The site on this target, the bacterial cell-wall enzyme UDP-N-acetylmuramoylalanyl-D-glutamyl-2,6-diaminopimelate--D-alanyl-D-alanine ligase, posed a problem of mixed chemistry. Greasy side chains lay among charged and polar groups, and a binder had to cover the former while compensating the latter for any water it displaced.

Target sequence: MKLTIHEVAQVVGAKNDVSIFEDTQLEKAEFDSRLIATGDLFVPLKGARDGHDFIETAFENGATATLSEKEIANHPYILVDDVLAAFQSLASYYLEKMDVDVFAVTGSNGKTTTKDMLAHLLSTTYKTYKTQGNYNNEIGLPYTVLHMPEGTEKLVLEMGQDHLGDIHLLSELAHPKQPS

Starting minibinder, 73 residues: RKRFFKLYIESDEELVKVVAKVAAVIVKKSNEDPKSFKKFARKALIKFFEKEGFPDEDDYIEFLEEVLEEVER

The predicted pose of the binder on its target:
């Protein structure tokens, strides 16, 4: 994603003074501490366990900074009230910054097959990226956006069966008063 | 400016509109006649729809004609 610590902090509305940290460029935003590589931003999400419990592991694996709902000693951090909301806001900012057309597929059965068909047709002419695996929910959609390759021209997003939640999330990411 | 396409699919009519939107994007980039899309799309879509119950060539032709009509609107 090639954003700096201070840029991310501004986008997500950091609660702490990040100017005390070096303004280092971040590689990927990653929520699984086991997938952290050198230069990554750790995104501690809540799930079966609280991702904040893995912040030290993320830095051991090479994280440059972390989002956090708590003050962090001895590491660069970006303090926010809600890490998931910050992650989604960051994805919305990045999508706005990218020059990409978005095809968001929702509905009943056949969404994955339809997404694959549309991405296949688009890829005959454009550099195309699509939802990977089952990354189609409130975490998977912002993850897909932030992991989109540079120079992607068309983005095909699959939204999950929770149609109402997916519409709201897409609205926040894509500024939905404009989809046609 | 960036374009956003929200694609909701519950019926064959909605699928036609979805494919037409993708076709319009491809046609505009290529600056080609919409019929050029029909030729390439026919081959790609035959395999796709064989599992969905479009075994008859007339069904594929009718579907692609509906897509072209929608693109030209």
């Amino acid at each position: 994603m090639k954003l700096t610590i201070h840029e991310v902090a501004q986008v997500v509305g950091a609660k702490n003074d990040v100017s005390i940290f070096e303004d280092t460029q971040l590689e990927k935003a990653e929520f699984d501490s086991r997938l952290i590589a050198t230069g990554d931003l750790f995104v501690p999400l809540k799930g079966a366990r609280d991702g904040h419990d893995f912040i030290e592991t993320a830095f051991e694996n090479g994280a440059t900074a972390t989002l956090s709902e708590k003050e962090i000693a001895n590491h660069p951090y970006i303090l926010v009230d809600d890490v998931l909301a910050a992650f989604q806001s960051l994805a919305s900012y990045y999508l706005e910054k990218m020059d990409v057309d978005v095809f968001a597929v929702t509905g009943s059965n056949g969404k994955t097959t339809t997404k694959d068909m549309l991405a296949h047709l688009l890829s005959t002419t454009y550099k195309t990226y699509k939802t990977q695996g089952n990354y189609n929910n409130e975490i998977g959609l912002p993850y897909t956006v932030l992991h989109m390759p540079e120079g992607t021209e068309k983005l095909v997003l699959e939204m999950g069966q929770d149609h109402l939640g997916d519409i709201h999330l897409l609205s926040e990411l894509a500024h939905p008063k404009q989809p046609s | 400016r960036k374009r956003f396409f929200k694609l909701y699919i519950e019926s064959d009519e909605e699928l036609v509109k979805v494919v037409a939107k993708v076709a319009a994007v491809i046609v505009k980039k290529s600056n080609e006649d919409p019929k050029s899309f029909k030729k390439f799309a026919r081959k790609a879509l035959i395999k796709f729809f064989e599992k969905e119950g479009f075994p008859d060539e007339d069904d594929y032709i009718e579907f692609l004609e509906e897509v072209l009509e929608e693109v030209e609107r």

Every structure and binding outcome here came from computation, not experiment. Mutations were made only in the binder, and all residues numbered above 73 belong to the target.

## Variant 1: positions 5 and 48

Phenylalanine 5 to threonine, in the binder's strand, was paired with phenylalanine 48 to histidine, in its second helix. The starting design had no reliable placement on the target, so neither had assignable contacts. The variant ranked about the same and was no easier to place, leaving the start as the current lead.

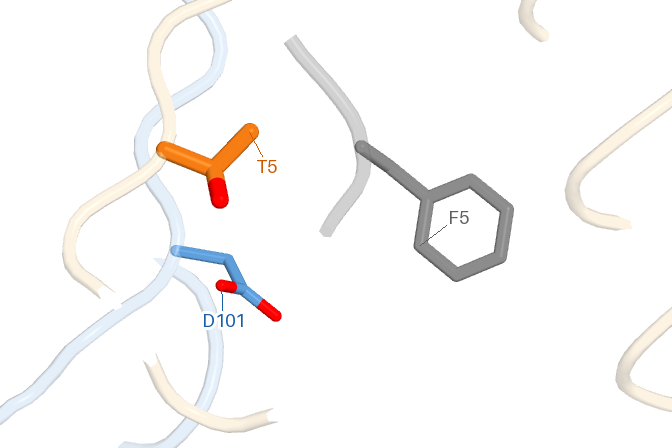
Phenylalanine 5 (gray) to threonine (orange) near target Asp101 (blue), with the old binder overlaid on the new pose. Throughout, dashed lines are the polar contacts of just the one model drawn; some don't hold up in repeat predictions, and the text doesn't count them.

## Variant 2: position 29

Lysine 29 to aspartate reversed a charge in the first helix, whose contacts were still undefined. The modelled interaction got stronger, and this became the current lead. The binder now adopted a credible pose, with Asp29 forming a salt bridge to target Lys154. Replacing repulsion between lysines with attraction probably outweighed the nearby negative charge of target Asp101.

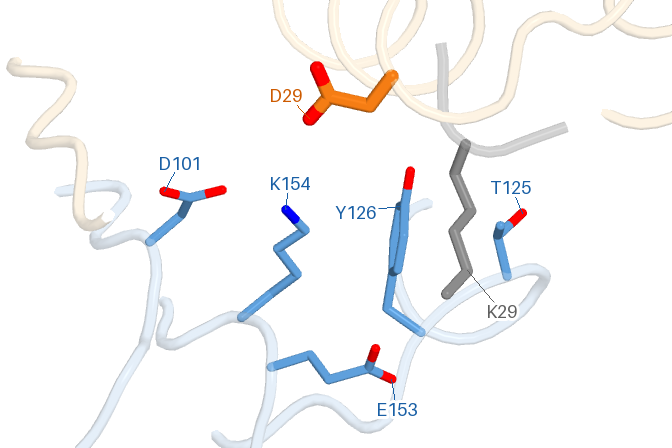
Lysine 29 to aspartate, with target Asp101, Tyr126 and Lys154.

## Variant 3: positions 8 and 48

Tyrosine 8 to valine came with phenylalanine 48 to methionine. The strand's Tyr8 had rested on target Thr106 and Gly107, and Phe48 on Asp116, Met117 and His120. The pair underperformed in silico and was dropped. Val8 only grazed its neighbors and Met48 lost Asp116, so reduced packing at either position could have been responsible.

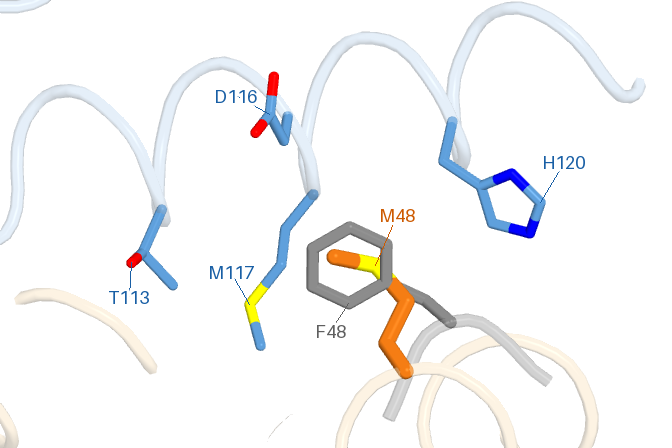
Phenylalanine 48 to methionine, with target Asp116, Met117 and His120.

## Variant 4: positions 1 and 4

Arginine 1 to glutamate altered a terminal residue that brushed target Asp99 and Asp101. Phenylalanine 4 to threonine removed a strand ring lying against target Val102, Ala104, Leu170, Leu173 and Ala174. Together they were predicted to be harmless, but were not kept. Thr4 retained Val102 and Ala174, and new hydrogen bonds, from Lys2 to the target Met98 backbone and Asp29 to Tyr126, may have compensated.

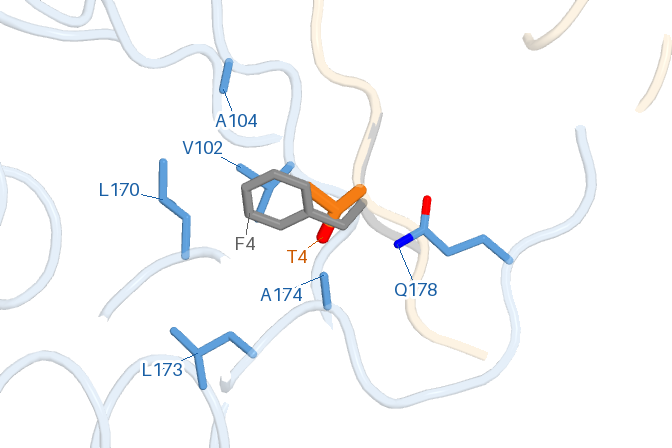
Phenylalanine 4 to threonine, with target Val102, Leu170 and Ala174.

## Variant 5: positions 7 and 45

Leucine 7 to arginine accompanied leucine 45 to isoleucine. Leu7 had packed against target Phe103 and Val105 while its backbone paired with Ala104 and Thr106; Leu45, in the second helix, touched Met117. The variant ranked far worse and was discarded. No dependable pose remained, plausibly because a charge had entered a greasy site, though neither mutation was tested alone.

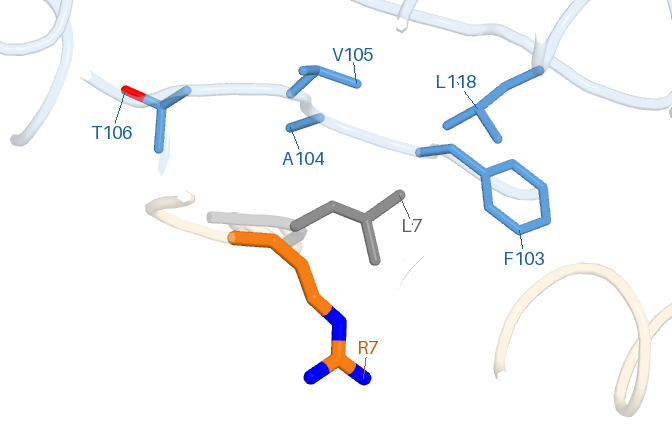
Leucine 7 to arginine, overlaid on the earlier pose, with target Phe103, Val105 and Leu118.

## Variant 6: positions 8 and 15

Tyrosine 8 to arginine replaced the ring on target Thr106 and Gly107, and leucine 15 to methionine replaced a first-helix contact with Thr114. The modelled interaction got much stronger, and both entered the current lead. Yet Arg8 only skimmed Thr106 and Gly107, as Met15 did Gly110, Thr114 and Met117. These contacts did not explain the gain.

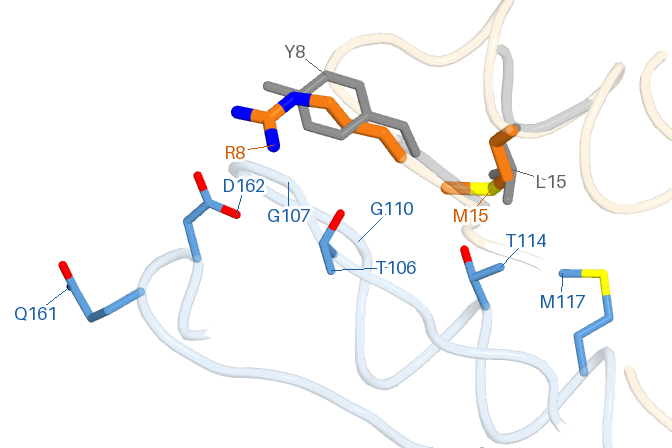
Tyrosine 8 to arginine and leucine 15 to methionine, with target Thr106, Gly107, Gly110 and Thr114.

## Variant 7: positions 9 and 44

Isoleucine 9 to valine was combined with alanine 44 to glutamate. In the strand, Ile9 had touched target Thr114 and paired with the Thr106 and Ser108 backbone; in the second helix, Ala44's backbone hydrogen-bonded to His120. This variant outperformed the current lead in silico and replaced it.

The old contacts survived, and Glu44 added a hydrogen bond to target His120 and packing against Thr124. Binder Met15, Leu45 and Phe48 settled against Gly110, Leu121 and Thr113, respectively. Better seating of the helices seemed likely, with credit belonging to the pair.

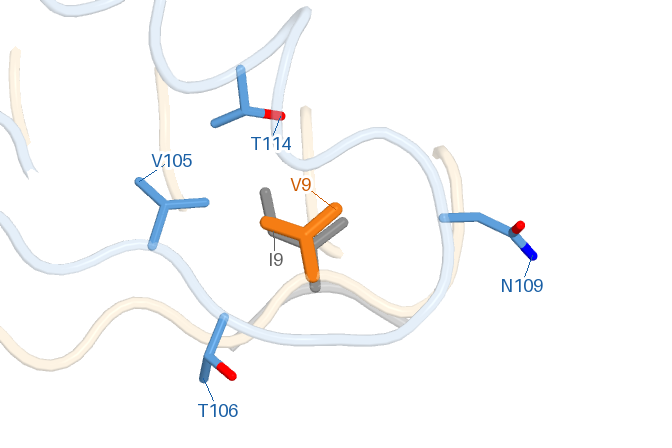
Isoleucine 9 to valine, with target Val105, Thr106 and Thr114.

## Variant 8: position 7

Leucine 7 to tyrosine enlarged the side chain on target Phe103 and Val105. It was predicted to be harmful and was set aside. Tyr7 kept Phe103 and the backbone pairing but lost Val105. Although binder Val18 and Val25 gained contacts, the long, polar-tipped ring probably fitted less well than leucine.

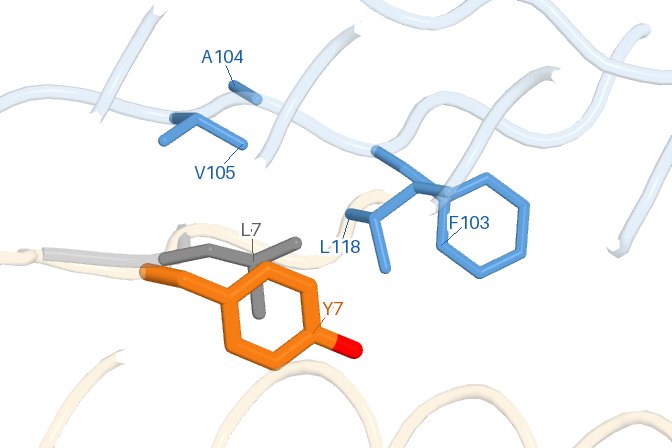
Leucine 7 to tyrosine, with target Phe103, Val105 and Leu118.

## Variant 9: positions 5 and 10

Phenylalanine 5 to tyrosine came with glutamate 10 to glycine. Phe5 had lain on target Phe103, pairing with the Val102 and Ala104 backbone, while Glu10, in a loop, touched Gly107 and hydrogen-bonded to Ser108. The ranking held about level, and the current lead stayed. Tyr5 preserved its contacts, but Gly10 gave up the hydrogen bonds. New packing by binder residues 6, 8 and 9 perhaps offset this and losses at Leu7 and Met15.

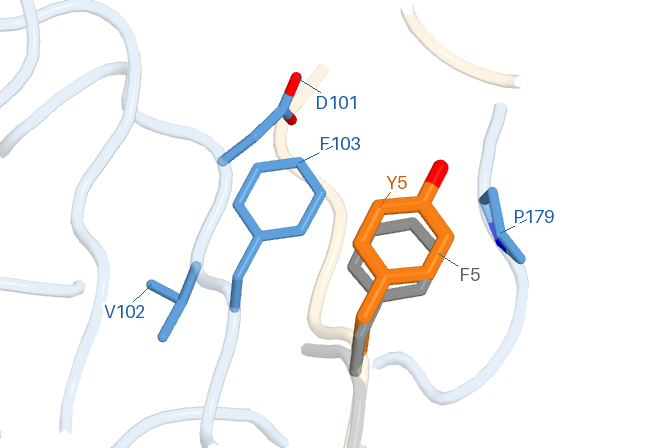
Phenylalanine 5 to tyrosine, with target Val102, Phe103 and Pro179.

## Variant 10: positions 5 and 40

Phenylalanine 5 to tyrosine, over target Phe103, recurred with phenylalanine 40 to tyrosine, where the second helix met Thr124. The modelled interaction got weaker, so neither was retained. Tyr5 again kept its contacts and Tyr40 gained a hydrogen bond to Thr124, but binder Phe48 lost Thr113. The added hydroxyl at 40 may have shifted the helix, although it was not tested separately.

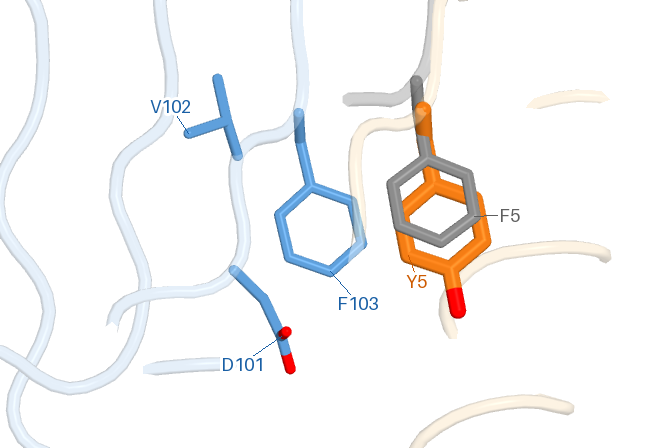
Phenylalanine 5 to tyrosine, with target Asp101, Val102 and Phe103.

## Variant 11: positions 4 and 7

Phenylalanine 4 to leucine and leucine 7 to valine shrank two strand residues. Phe4 had covered target Val102, Ala104, Leu170 and Ala174, and Leu7 spanned Phe103 and Val105. The pair underperformed badly in silico and was dropped. Leu4 kept Val102 and Leu170, Val7 lost Phe103, and binder Val19 came off Leu118. The earlier tolerance of Thr4 suggested, without proving, that the shortened residue 7 mattered more.

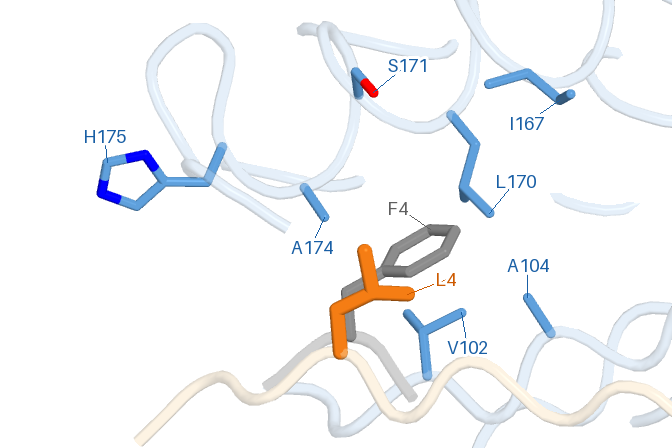
Phenylalanine 4 to leucine, with target Val102, Ala104, Leu170 and Ala174.

## Variant 12: position 3

Arginine 3 to histidine changed a strand residue that packed and formed a salt bridge with target Asp101, close to Lys154. It ranked worse and was not adopted. His3 hydrogen-bonded to Asp101 and kept the backbone bonds, but a mostly neutral ring presumably could not replace the ion pair.

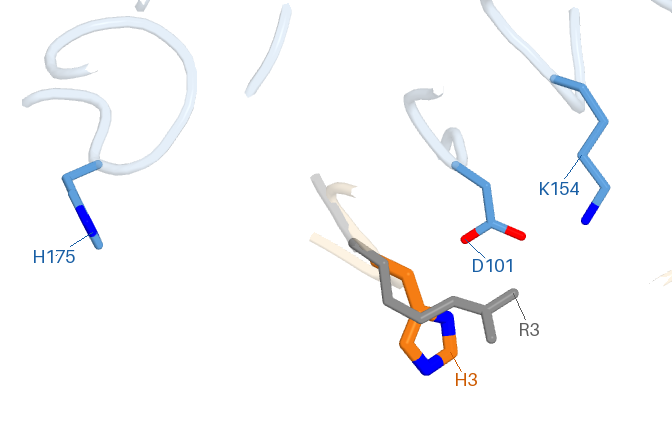
Arginine 3 to histidine, with target Asp101, Lys154 and His175.

## Variant 13: position 4

Phenylalanine 4 to threonine, now alone, removed the ring from target Val102, Ala104, Leu170 and Ala174. The modelled interaction hardly changed, and the current lead stood. Thr4 touched only Val102, implying that the ring's broad contact brought little net benefit.

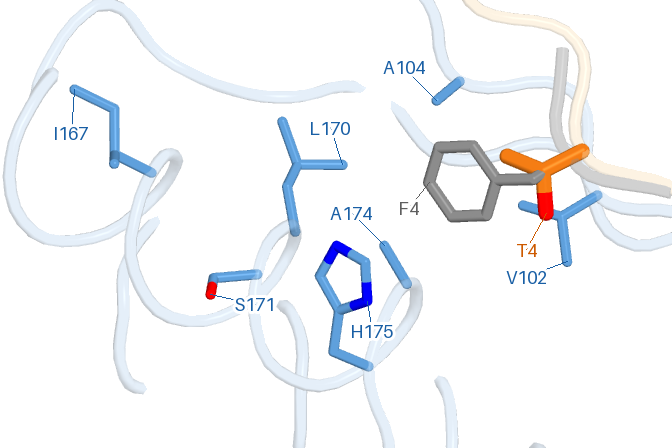
Phenylalanine 4 to threonine, with target Val102, Ala104, Leu170 and Ala174.

## Variant 14: positions 6 and 26

Lysine 6 to methionine was joined by isoleucine 26 to lysine. The strand's Lys6 had grazed target Ala104, whereas Ile26, in the first helix, nestled among Leu121, Leu122 and Tyr126. Predicted to be very harmful, the pair was rejected. Met6 made only glancing contact, and Lys26 left the hydrophobic patch to hydrogen-bond with target Thr125. Losing that packing was the likelier cause, though it was not isolated.

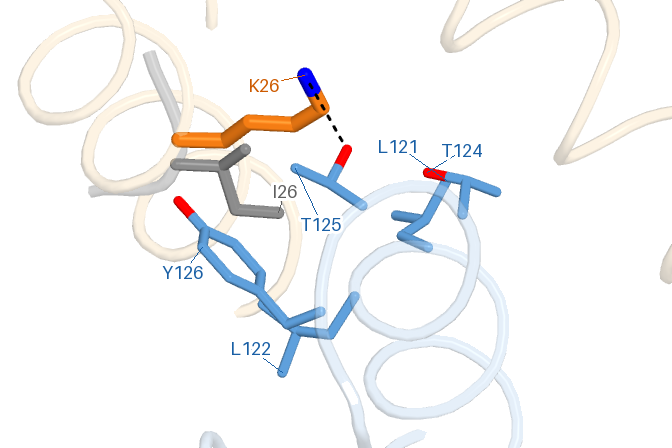
Isoleucine 26 to lysine, with target Leu121, Leu122, Thr125 and Tyr126.

## Variant 15: position 19

Valine 19 to threonine exchanged a methyl for a hydroxyl where the first helix met target Met117 and Leu118. The modelled interaction got weaker, and valine stayed. Both contacts persisted, so the penalty probably came from burying a polar group against nonpolar side chains.

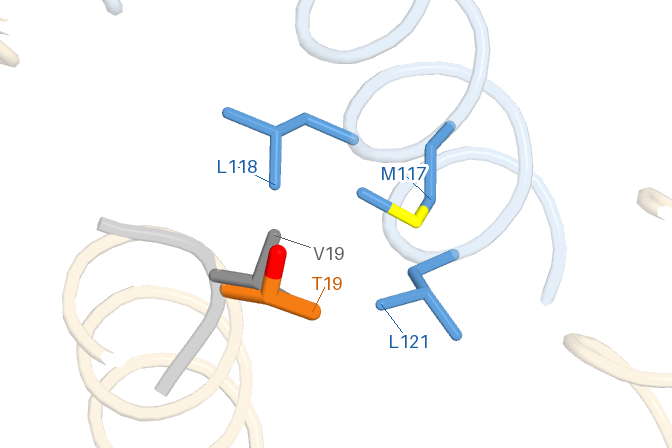
Valine 19 to threonine, with target Met117, Leu118 and Leu121.

## Variant 16: positions 8 and 30

Arginine 8 to lysine and, in the first helix, serine 30 to alanine altered light contacts with target Thr106 and Tyr126, respectively. The variant ranked about even and was not carried forward. Both replacements remained peripheral, which may explain the tolerance, even though binder Glu10 lost its Gly107 packing and its bond to the Ser108 backbone.

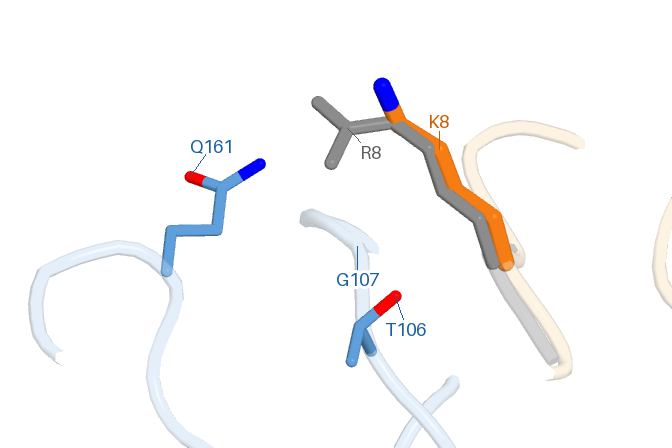
Arginine 8 to lysine, with target Thr106, Gly107 and Gln161.

## Variant 17: positions 15 and 41

Methionine 15 to leucine, a reversion, came with alanine 41 to aspartate in the second helix. Met15 had rested on target Gly110, and Ala41 had brushed Leu121. This ranked far worse and was discarded. Leu15 met Thr114 and Met117, while Asp41 found no stable partner. Binder Leu7 lost Val105, Phe40 lost Thr124, and Glu44 lost its backbone bond to His120. Either mutation could have unseated the helices.

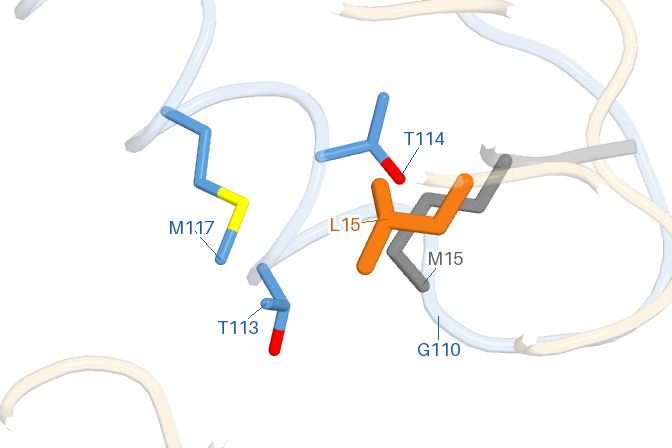
Methionine 15 to leucine, with target Gly110, Thr114 and Met117.

## What the predictions favored

The best design was variant 7, which ranked far better than the start and had a confidently predicted interface. It carried Arg8, Val9, Met15, Asp29 and Glu44.

Final sequence: RKRFFKLRVESDEEMVKVVAKVAAVIVKDSNEDPKSFKKFARKELIKFFEKEGFPDEDDYIEFLEEVLEEVER

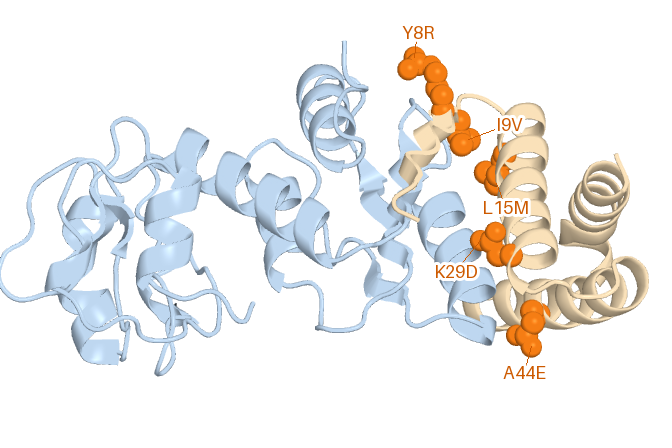
The final complex, with the target pale blue, the binder pale orange and the mutated side chains as orange spheres.

The predictions favored a binder strand whose residues 3, 5, 7 and 9 paired with the target backbone from Val102 to Ser108, with leucine at 7 reaching both Phe103 and Val105. Alongside it, nonpolar binder residues 18, 19, 22, 26, 45 and 48 covered the target helix around Met117, Leu118, Leu121 and Leu122. At the rim, they favored complementary charges: Arg3 for target Asp101 and Asp29 for target Lys154. Arg8 with Met15, and Val9 with Glu44, were supported only as pairs.

Threonine at 4 was tolerated, as was lysine at 8 with alanine at 30. The predictions argued against tyrosine at 7, histidine at 3 and a hydroxyl at 19. Less directly, paired mutations warned against shrinking residue 7, adding a hydroxyl at 40, or placing charge at 7, 26 or 41, beside the target's hydrophobic surface.